User: The target is a carrier domain-containing protein from Eisenbergiella, possibly just one domain of it. The binder is an antibody Fv.

Target: MMEKNIEKKVFNIFNKFVSGDRLDLLWNKERDSCLTSEIWGFSALDMLVLYFEIEKEFNIKAESYMVLEYGFSTVNKILRILQGGEVKG

Starting binder: VH: EVQLVQSGAEVKKPGDSLKISCKGSGYTFTDDFWGWVRQKPGKGLEWMGIILPEFSYIRYSPSSLGQVSISVDKSISTAYLQWSSLKASDTAMYYCARLLLTQVGGRRTLYIEYWGQGTLVTVSS VL: QSVLTQPPSVSAAPGQKVTISCSGSNSNIGRMSVSWYQQLPETAPKLLIYEDSNRPSGIPDRFSGSKSGTSATLGITGLQTGDEADYYCGTDDHDSVLIVFGTGTKVTVL

Folding the sequences together gives this model.
């Protein structure tokens, strides 16, 4: 229940970056794809704004995850961090 | 109406420290996005770096990294540019900038909406 | 350090049109929005064009911007002596949170 609520919140954050129909497609098929790849197309500035939105929504310090630098590189890595605090390089 | 007012011109020697300032007024934005631009005598505009205090984020250009510090005192709407040890090659006009974060076609971009009047720094040996 | 390439100067008589090119790459102009800045003699730059083609309030419609591929163009019609200035394109980088400026173009009114 908590994990499904976290996933819904992250999905809603991503809707600020990717339009609805395209987001549904990427969410179903590309959650392990690098956000800065051509598949997701996030710029460095988009990644910064994404970190800010996650910090605000979950009341965490996104700086610690940015120091780990690759913890926010995919949707599934973000979800693992938020659900269990695990970060793998 | 919107103004960025910079501290006055400086004449310094190599090895001196210096902190110049830029105070913003007359705007209603809640965003606090600052940058600094250098223009050496007779040369073009050169980006030095950005500070986004709300994001706890600073990014320096490669030529500025390790050479200068950027900071903001949000309580007085003031940005700073600081050297611990000036070099003759630091002689330039320095402009502060307020940036607007905007979104075009789903991609976020930055541009400089407002510029300060400039602070001339002269470093002579 | 990356720079955007502009012609060093352009000139024309009053009332004529000039264009200023700005050449970049896929990591900047090709993916990000372009802005243009006007620097009148002995003054700070000011914003002239943002988001490729938009004018801020107070900028007359004889200034226009466009973008195609990895290049951008500033057009000035009805050239006036008050338009003598240096003009810089600017964009941000797709892969870094950095601003990249053009080399600058001096406009001379004959």
């Amino acid at each position: 229940m908590m994990e499904k609520n976290i996933e819904k919140k992250v999905f809603n954050i991503f809707n600020k970056f990717v339009s609805g129909d395209r987001l549904d497609l990427l969410w179903n098929k590309e959650r392990d794809s690098c956000l800065t790849s051509e598949i997701w197309g996030f710029s460095a500035l988009d990644m910064l704004v994404l970190y800010f939105e996650i910090e605000k929504e979950f009341n965490i310090k996104a700086e610690s995850y940015m120091v780990l630098e690759y913890g926010f590189s995919t949707v599934n890595k973000i979800l693992r961090i938020l659900q269990g605090g695990e970060v793998k390089g | 109406e919107v103004q960025l007012v910079q501290s006055g011109a400086e004449v310094k020697k190599p090895g001196d420290s210096l902190k110049i300032s830029c105070k913003g007024s007359g705007y209603t934005f809640t965003d606090d996005f600052w940058g600094w631009v250098r223009q050496k005598p007779g040369k073009g505009l050169e980006w030095m770096g950005i500070i986004l205090p709300e994001f706890s984020y600073i990014r320096y250009s490669p030529s500025s990294l390790g050479q200068v510090s950027i900071s903001v005192d949000k309580s007085i709407s003031t940005a700073y540019l600081q050297w611990s040890s000036l070099k003759a090659s630091d002689t330039a006009m320095y402009y502060c900038a307020r940036l607007l974060l905007t979104q075009v076609g789903g991609r976020r971009t930055l541009y400089i909406e407002y510029w300060g009047q400039g602070t001339l720094v002269t470093v002579s040996s | 350090q990356s720079v955007l390439t502009q012609p060093p100067s352009v000139s024309a008589a009053p009332g004529q049109k000039v264009t200023i090119s700005c050449s970049g790459s896929n990591s900047n102009i090709g993916r990000m929005s372009v802005s243009w800045y006007q620097q009148l003699p002995e003054t700070a730059p000011k914003l002239l064009i943002y988001e490729d083609s938009n004018r801020p309030s107070g900028i007359p419609d004889r200034f226009s911007g466009s973008k195609s591929g990895t290049s951008a163009t500033l057009g000035i019609t009805g050239l006036q002596t008050g338009d003598e200035a240096d003009y810089y394109c600017g964009t941000d980088d797709h892969d870094s949170v950095l601003i990249v400026f053009g080399t600058g173009t001096k406009v001379t009114v004959l």

Which part of the target does the binder sit on?

Model: It covers a patch made of the Gly41–Ser43 loop and the helices around it, where Phe17, Leu45, Leu48, Val49 and Phe52 offer greasy surface and Asp46 and Glu55 add negative charge. H: marks the heavy chain and L: the light chain, numbered sequentially; residues without a prefix are the target's. In the starting model, H:Arg108 does the most: it packs on Phe17, Leu45 and Val49 and forms a salt bridge with Asp46. The structures are modelled, and each effect on binding is read from a computed interface score, not from an experiment.

User: Take the light chain first, with L:M32T in CDR-L1 and L:D92V in CDR-L3. What happens?

Model: L:Met32 packs on Ser43, while L:Asp92 only grazes Leu45. With both substitutions, predicted binding is unchanged, so the starting design remains the incumbent. Neither new side chain holds a steady contact, and the backbone H-bond from H:Arg108 to Asp46 also disappears. The original contacts at these two positions probably contribute little.

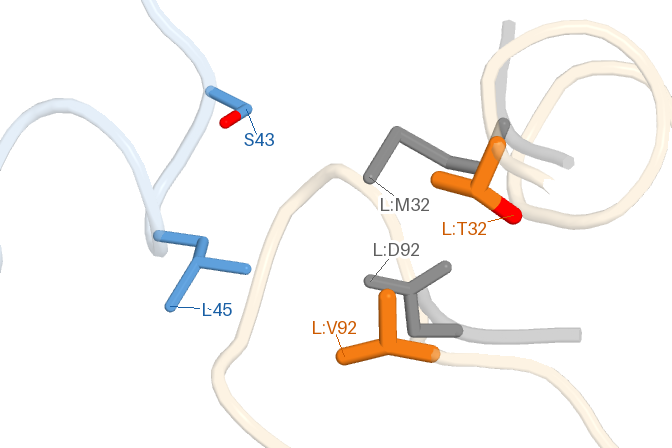
L:M32T and L:D92V near target Ser43 and Leu45, with old side chains in gray, new ones in orange and target residues in blue. Dashes in these pictures mark polar contacts in a single prediction; a bond that most other predictions lack is treated as absent in the text.

User: What about H:G106Y, in CDR-H3?

Model: H:Gly106 has no side chain and only brushes Phe17 and Asp46. The tyrosine is predicted to improve binding, and this variant becomes the incumbent. H:Tyr106 now packs on Lys16, Phe17, Val18 and Ser19, so the likely gain is a broad aromatic surface where there was almost none.

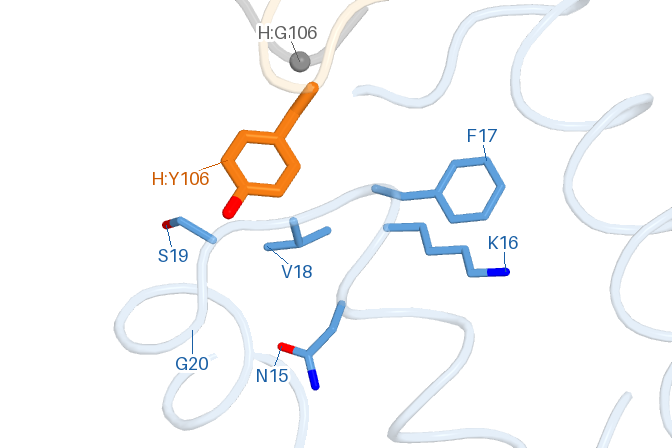
H:G106Y beside target residues Lys16, Phe17, Val18 and Ser19.

User: And proline at that position, H:Y106P?

Model: It would replace the tyrosine that packs across Lys16 to Ser19. The variant underperforms the incumbent in silico and is dropped. H:Pro106 makes only slight contact with Phe17 and Asp46, which suggests that its small ring cannot replace the lost aromatic packing.

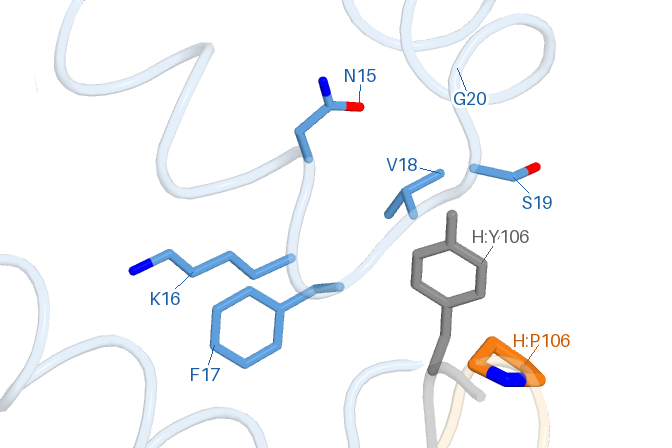
H:Y106P beside target residues Lys16, Phe17, Val18 and Ser19.

User: Suppose H:Y106N is paired with H:T109M, also in CDR-H3. H:Thr109 merely skims Leu45.

Model: The pair is predicted to destabilize the complex, and the incumbent stays. H:Asn106 keeps Phe17 and Val18 but loses Lys16 and Ser19, while H:Met109 touches Leu45 no more firmly than threonine did. The smaller, polar asparagine is a plausible cause, though the pairing leaves the blame unassigned.

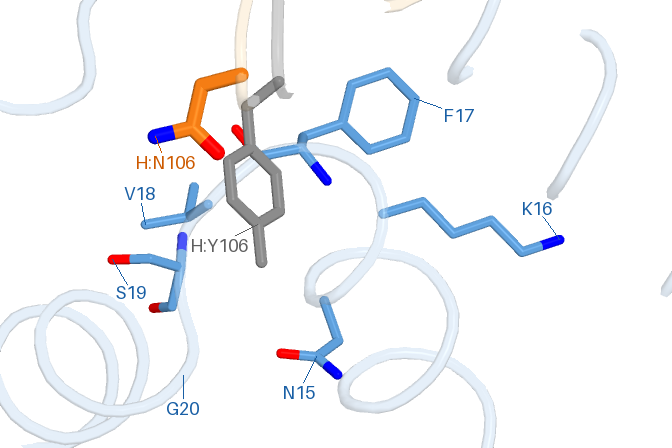
H:Y106N beside target residues Lys16, Phe17, Val18 and Ser19.

User: Next is CDR-H2. H:Phe55 packs on Phe52; what does H:F55Y do?

Model: Predicted binding is unchanged, and the incumbent keeps its phenylalanine. H:Tyr55 still packs on Phe52 and adds contact with Glu55. Both side chains are aromatic, which probably explains why they are interchangeable here.

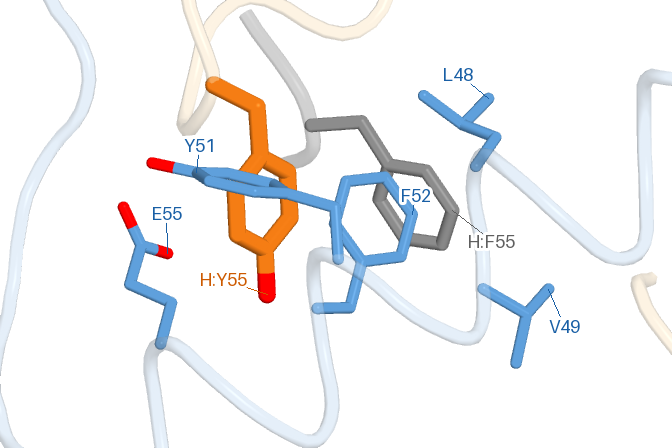
H:F55Y beside target residues Phe52 and Glu55.

User: H:L101M, in CDR-H3, exchanges one greasy side chain for another. Leucine packs on Leu45.

Model: This one comes out level with the incumbent, which is retained. H:Met101 holds Leu45 and reaches Val49 as well, but L:Met32 loses its packing on Ser43. Similar size and greasiness likely make the two residues near equivalents.

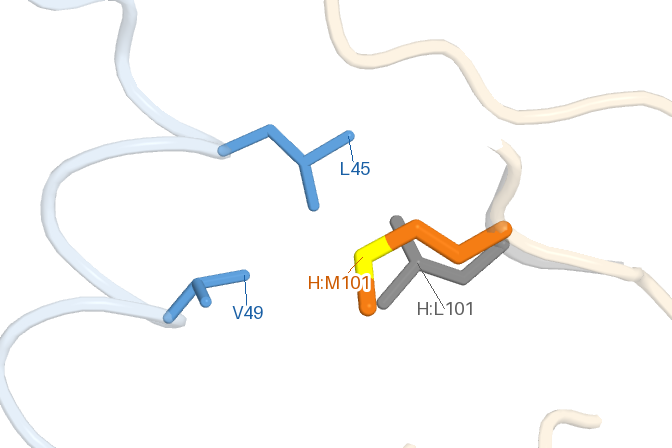
H:L101M beside target residues Leu45 and Val49.

User: Now H:L100Q in CDR-H3 together with L:D95N in CDR-L3.

Model: H:Leu100 has no steady contact with the target, and L:Asp95 barely reaches Ala44. Again there is no predicted change, and the incumbent stands. The replacements sit just as loosely, so there was little contact to lose.

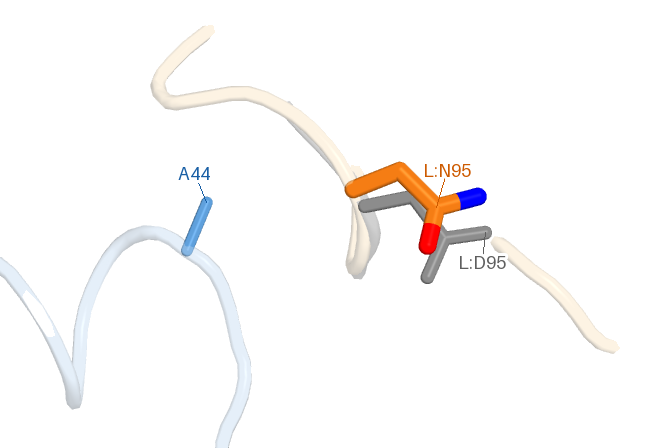
L:D95N beside target Ala44.

User: Consider H:Y57D in CDR-H2 with H:L101H in CDR-H3. H:Tyr57 packs on Leu48 and Tyr65, and H:Leu101 on Leu45.

Model: Together they are expected to hurt binding, and the incumbent is kept. H:Asp57 lies close to Glu55, a like charge, and H:His101 packs on Val49 instead of Leu45. H:Phe55 also leaves Phe52. New contacts elsewhere, including a salt bridge from H:Asp31 to Lys56, do not make up for this. Repulsion at Glu55 may contribute, but the two substitutions cannot be separated.

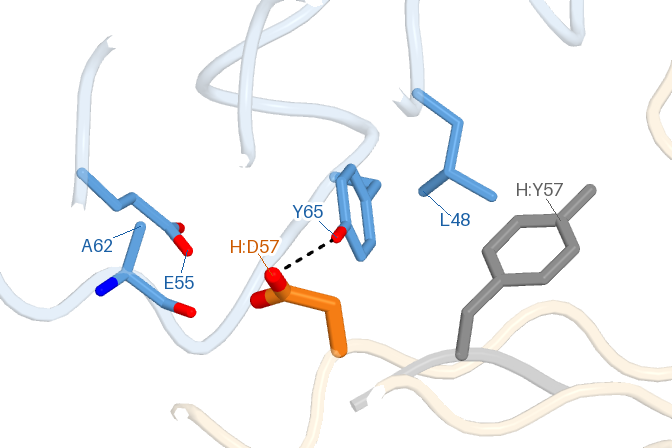
H:Y57D beside target residues Leu48, Glu55 and Tyr65.

User: How does the interface respond to H:R108G? That arginine packs on Phe17, Leu45 and Val49, pairs with Asp46 and H-bonds to the backbone of Lys16.

Model: The variant is predicted to impair binding, so the arginine stays in the incumbent. H:Gly108 keeps only a backbone H-bond to Asp46. Nearby residues shift, with H:Phe33 now packing on Phe52, but glycine has no side chain to cover the greasy patch, which likely accounts for the loss.

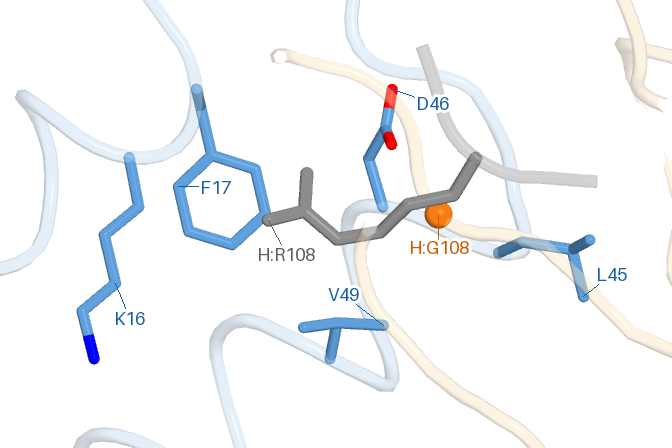
H:R108G beside target residues Lys16, Phe17, Leu45, Asp46 and Val49.

User: Back to position 106 with H:Y106I, putting a greasy but non-aromatic side chain where tyrosine spans Lys16 to Ser19.

Model: Predicted binding is reduced, and the incumbent holds. H:Ile106 packs on Phe17 and Val18 but misses Lys16 and Ser19. Greasiness alone seems not to suffice; the tyrosine's larger aromatic side chain covers more.

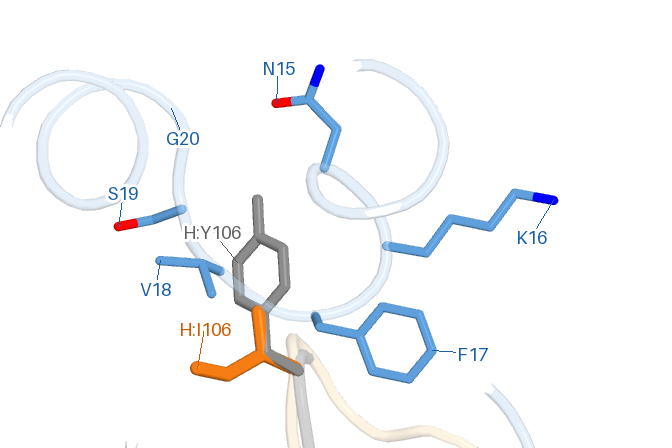
H:Y106I beside target residues Lys16, Phe17, Val18 and Ser19.

User: L:S96G is in CDR-L3, where the serine only skims Ala44.

Model: It is predicted to destabilize the complex, leaving the incumbent in place. L:Gly96 skims Ala44 just as the serine did, and H:Tyr57 even gains packing on Phe52. The contacts don't explain this result.

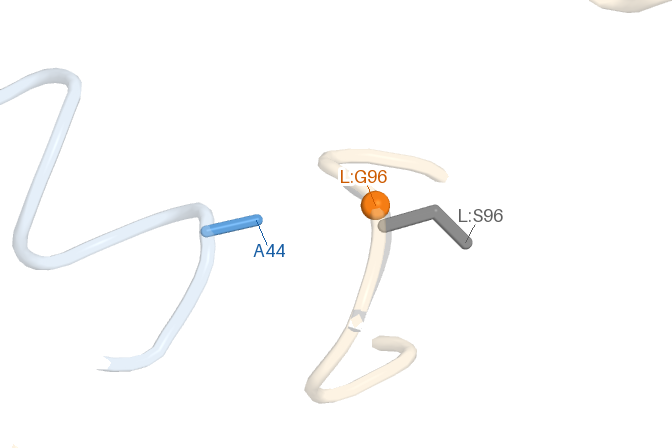
L:S96G beside target Ala44.

User: What if H:Y106G is combined with L:D92G? The tyrosine packs on Lys16 through Ser19, and the aspartate grazes Leu45.

Model: The double variant falls below the incumbent in silico and is set aside. Neither glycine keeps a steady contact, and L:Met32 loses Ser43, although H:Phe55 gains Glu55 and H:Tyr57 gains Phe52. Losing the aromatic side chain at 106 is the likelier cause, but the pair does not prove it.

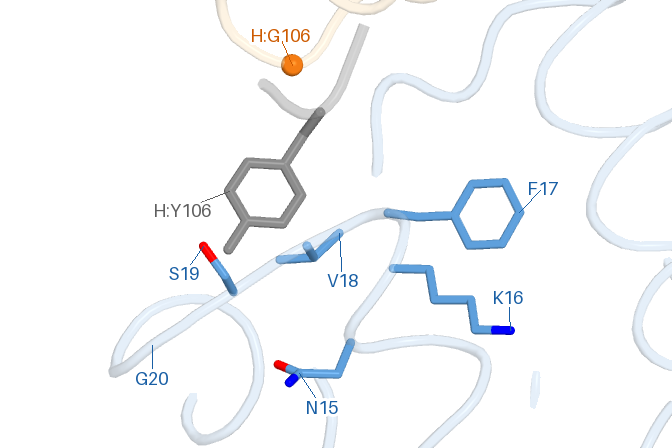
H:Y106G beside target residues Lys16, Phe17, Val18 and Ser19.

User: H:R108Y would give up the arginine's salt bridge with Asp46 and its H-bond to the Lys16 backbone. Is that a fair trade?

Model: By the prediction, yes: the substitution is expected to help, and this variant is the new incumbent. H:Tyr108 still packs on Phe17, Leu45 and Val49, and its backbone H-bonds to Asp46. H:Phe55 also gains Glu55, and H:Leu101 gains Val49. An uncharged aromatic side chain probably suits this greasy patch better than a charged one.

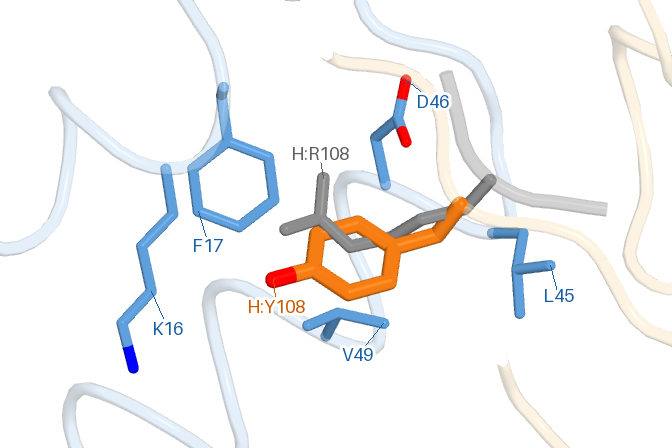
H:R108Y beside target residues Lys16, Phe17, Leu45, Asp46 and Val49.

User: H:Leu110, also in CDR-H3, packs on Leu45. Try H:L110V.

Model: Predicted binding barely moves, and the incumbent remains. H:Val110 still packs on Leu45, which may be all this position needs. A few contacts elsewhere drop out, among them H:Tyr106 with Lys16 and L:Val97 with Leu48.

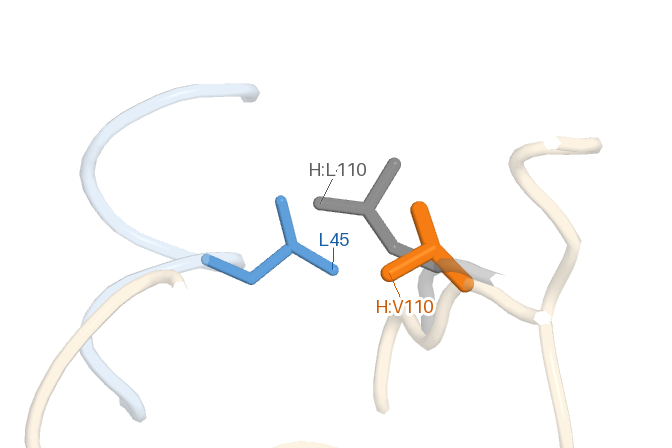
H:L110V beside target Leu45.

User: Now H:R107K in CDR-H3 with L:S33A in CDR-L1. H:Arg107 H-bonds to the backbone of Gly41 and forms a salt bridge with Asp46; L:Ser33 touches nothing on the target.

Model: The pair outperforms in silico and becomes the incumbent. H:Lys107 makes the same H-bond and salt bridge, and L:Ala33 is as far from the target as the serine was. The contacts therefore give no reason for the gain, nor do they show which substitution brings it.

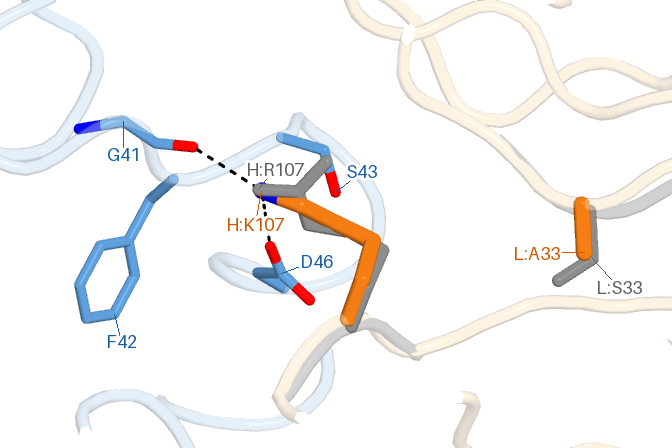
H:R107K and L:S33A near target residues Gly41, Phe42, Ser43 and Asp46.

User: With lysine at 107, does arginine work at 108? H:Y108R would replace the tyrosine that packs on Phe17, Leu45 and Val49.

Model: It is predicted to destabilize the complex by a large margin, so the incumbent keeps H:Tyr108. H:Arg108 regains its salt bridge with Asp46 and its H-bond to the Lys16 backbone, with the same packing. But H:Lys107 loses both its Gly41 H-bond and its Asp46 salt bridge. Two neighbouring positive charges probably compete for one aspartate.

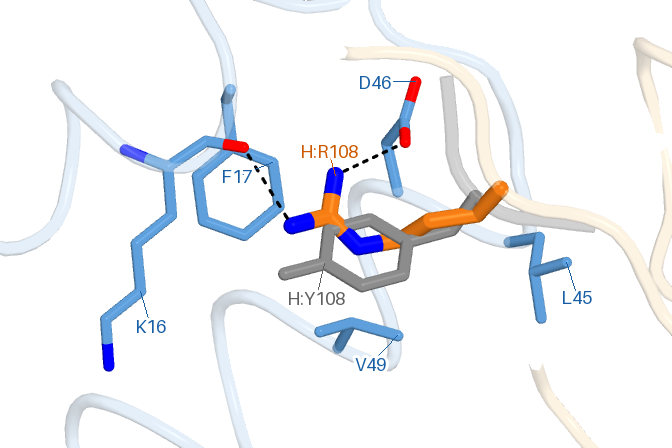
H:Y108R beside target residues Lys16, Phe17, Leu45, Asp46 and Val49.

User: Finally, H:F55Y returns, this time with H:Q103A in CDR-H3. H:Phe55 packs on Phe52 and Glu55, and H:Gln103 H-bonds to the backbone of Lys16.

Model: Predicted binding is reduced, and the incumbent stands. H:Tyr55 adds Tyr51 and an H-bond to Glu55, but H:Ala103 touches nothing. Since H:F55Y alone was neutral in an earlier background, the lost Lys16 H-bond is the likelier culprit, though this is not isolated.

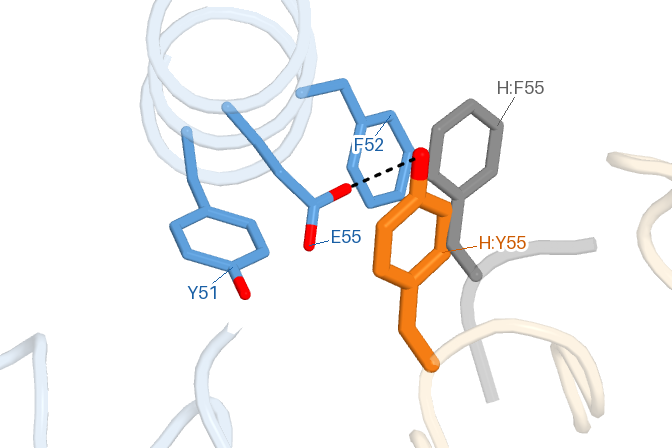
H:F55Y beside target residues Tyr51, Phe52 and Glu55.

User: So which design is best overall?

Model: The last incumbent, which carries H:G106Y, H:R107K, H:R108Y and L:S33A. It is predicted to bind far better than the start, and its modelled interface is confident; whether it really binds is unknown.

Final binder: VH: EVQLVQSGAEVKKPGDSLKISCKGSGYTFTDDFWGWVRQKPGKGLEWMGIILPEFSYIRYSPSSLGQVSISVDKSISTAYLQWSSLKASDTAMYYCARLLLTQVGYKYTLYIEYWGQGTLVTVSS VL: QSVLTQPPSVSAAPGQKVTISCSGSNSNIGRMAVSWYQQLPETAPKLLIYEDSNRPSGIPDRFSGSKSGTSATLGITGLQTGDEADYYCGTDDHDSVLIVFGTGTKVTVL

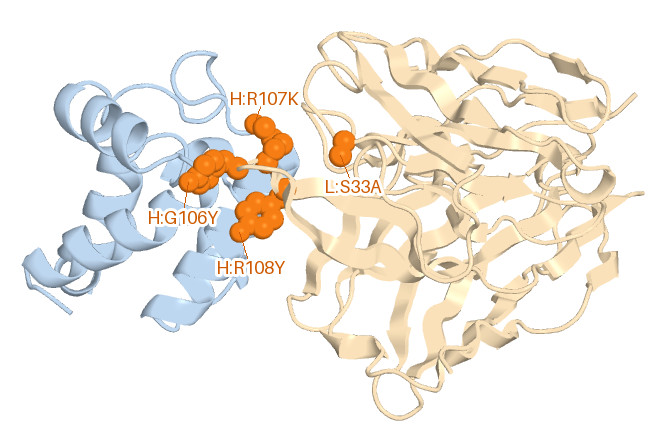
The whole final complex, with the target in pale blue, the binder in pale orange and the side chains that differ from the start as orange spheres.

User: What does this target want from a binder?

Model: The predictions favor a CDR-H3 that lays aromatic side chains on the greasy patch. At H:106, tyrosine over Lys16 to Ser19 is favored; glycine, proline, asparagine and isoleucine all score worse, two of them in paired variants. At H:108, tyrosine on Phe17, Leu45 and Val49 beats arginine, and glycine also falls short of arginine.

One positive charge at H:107 suits Asp46 and the Gly41 backbone. Lysine may be preferable to arginine, but that gain came with L:S33A. A second positive charge at H:108 is best avoided.

Around this core, H:101 and H:110 need modest greasy side chains for Leu45, and H:55 an aromatic one for Phe52. An acidic residue at H:57, near Glu55, looks risky, and H:Gln103 looks worth keeping for Lys16; both cautions rest on paired substitutions. L:Ser96 is also best left alone, for reasons the contacts don't show.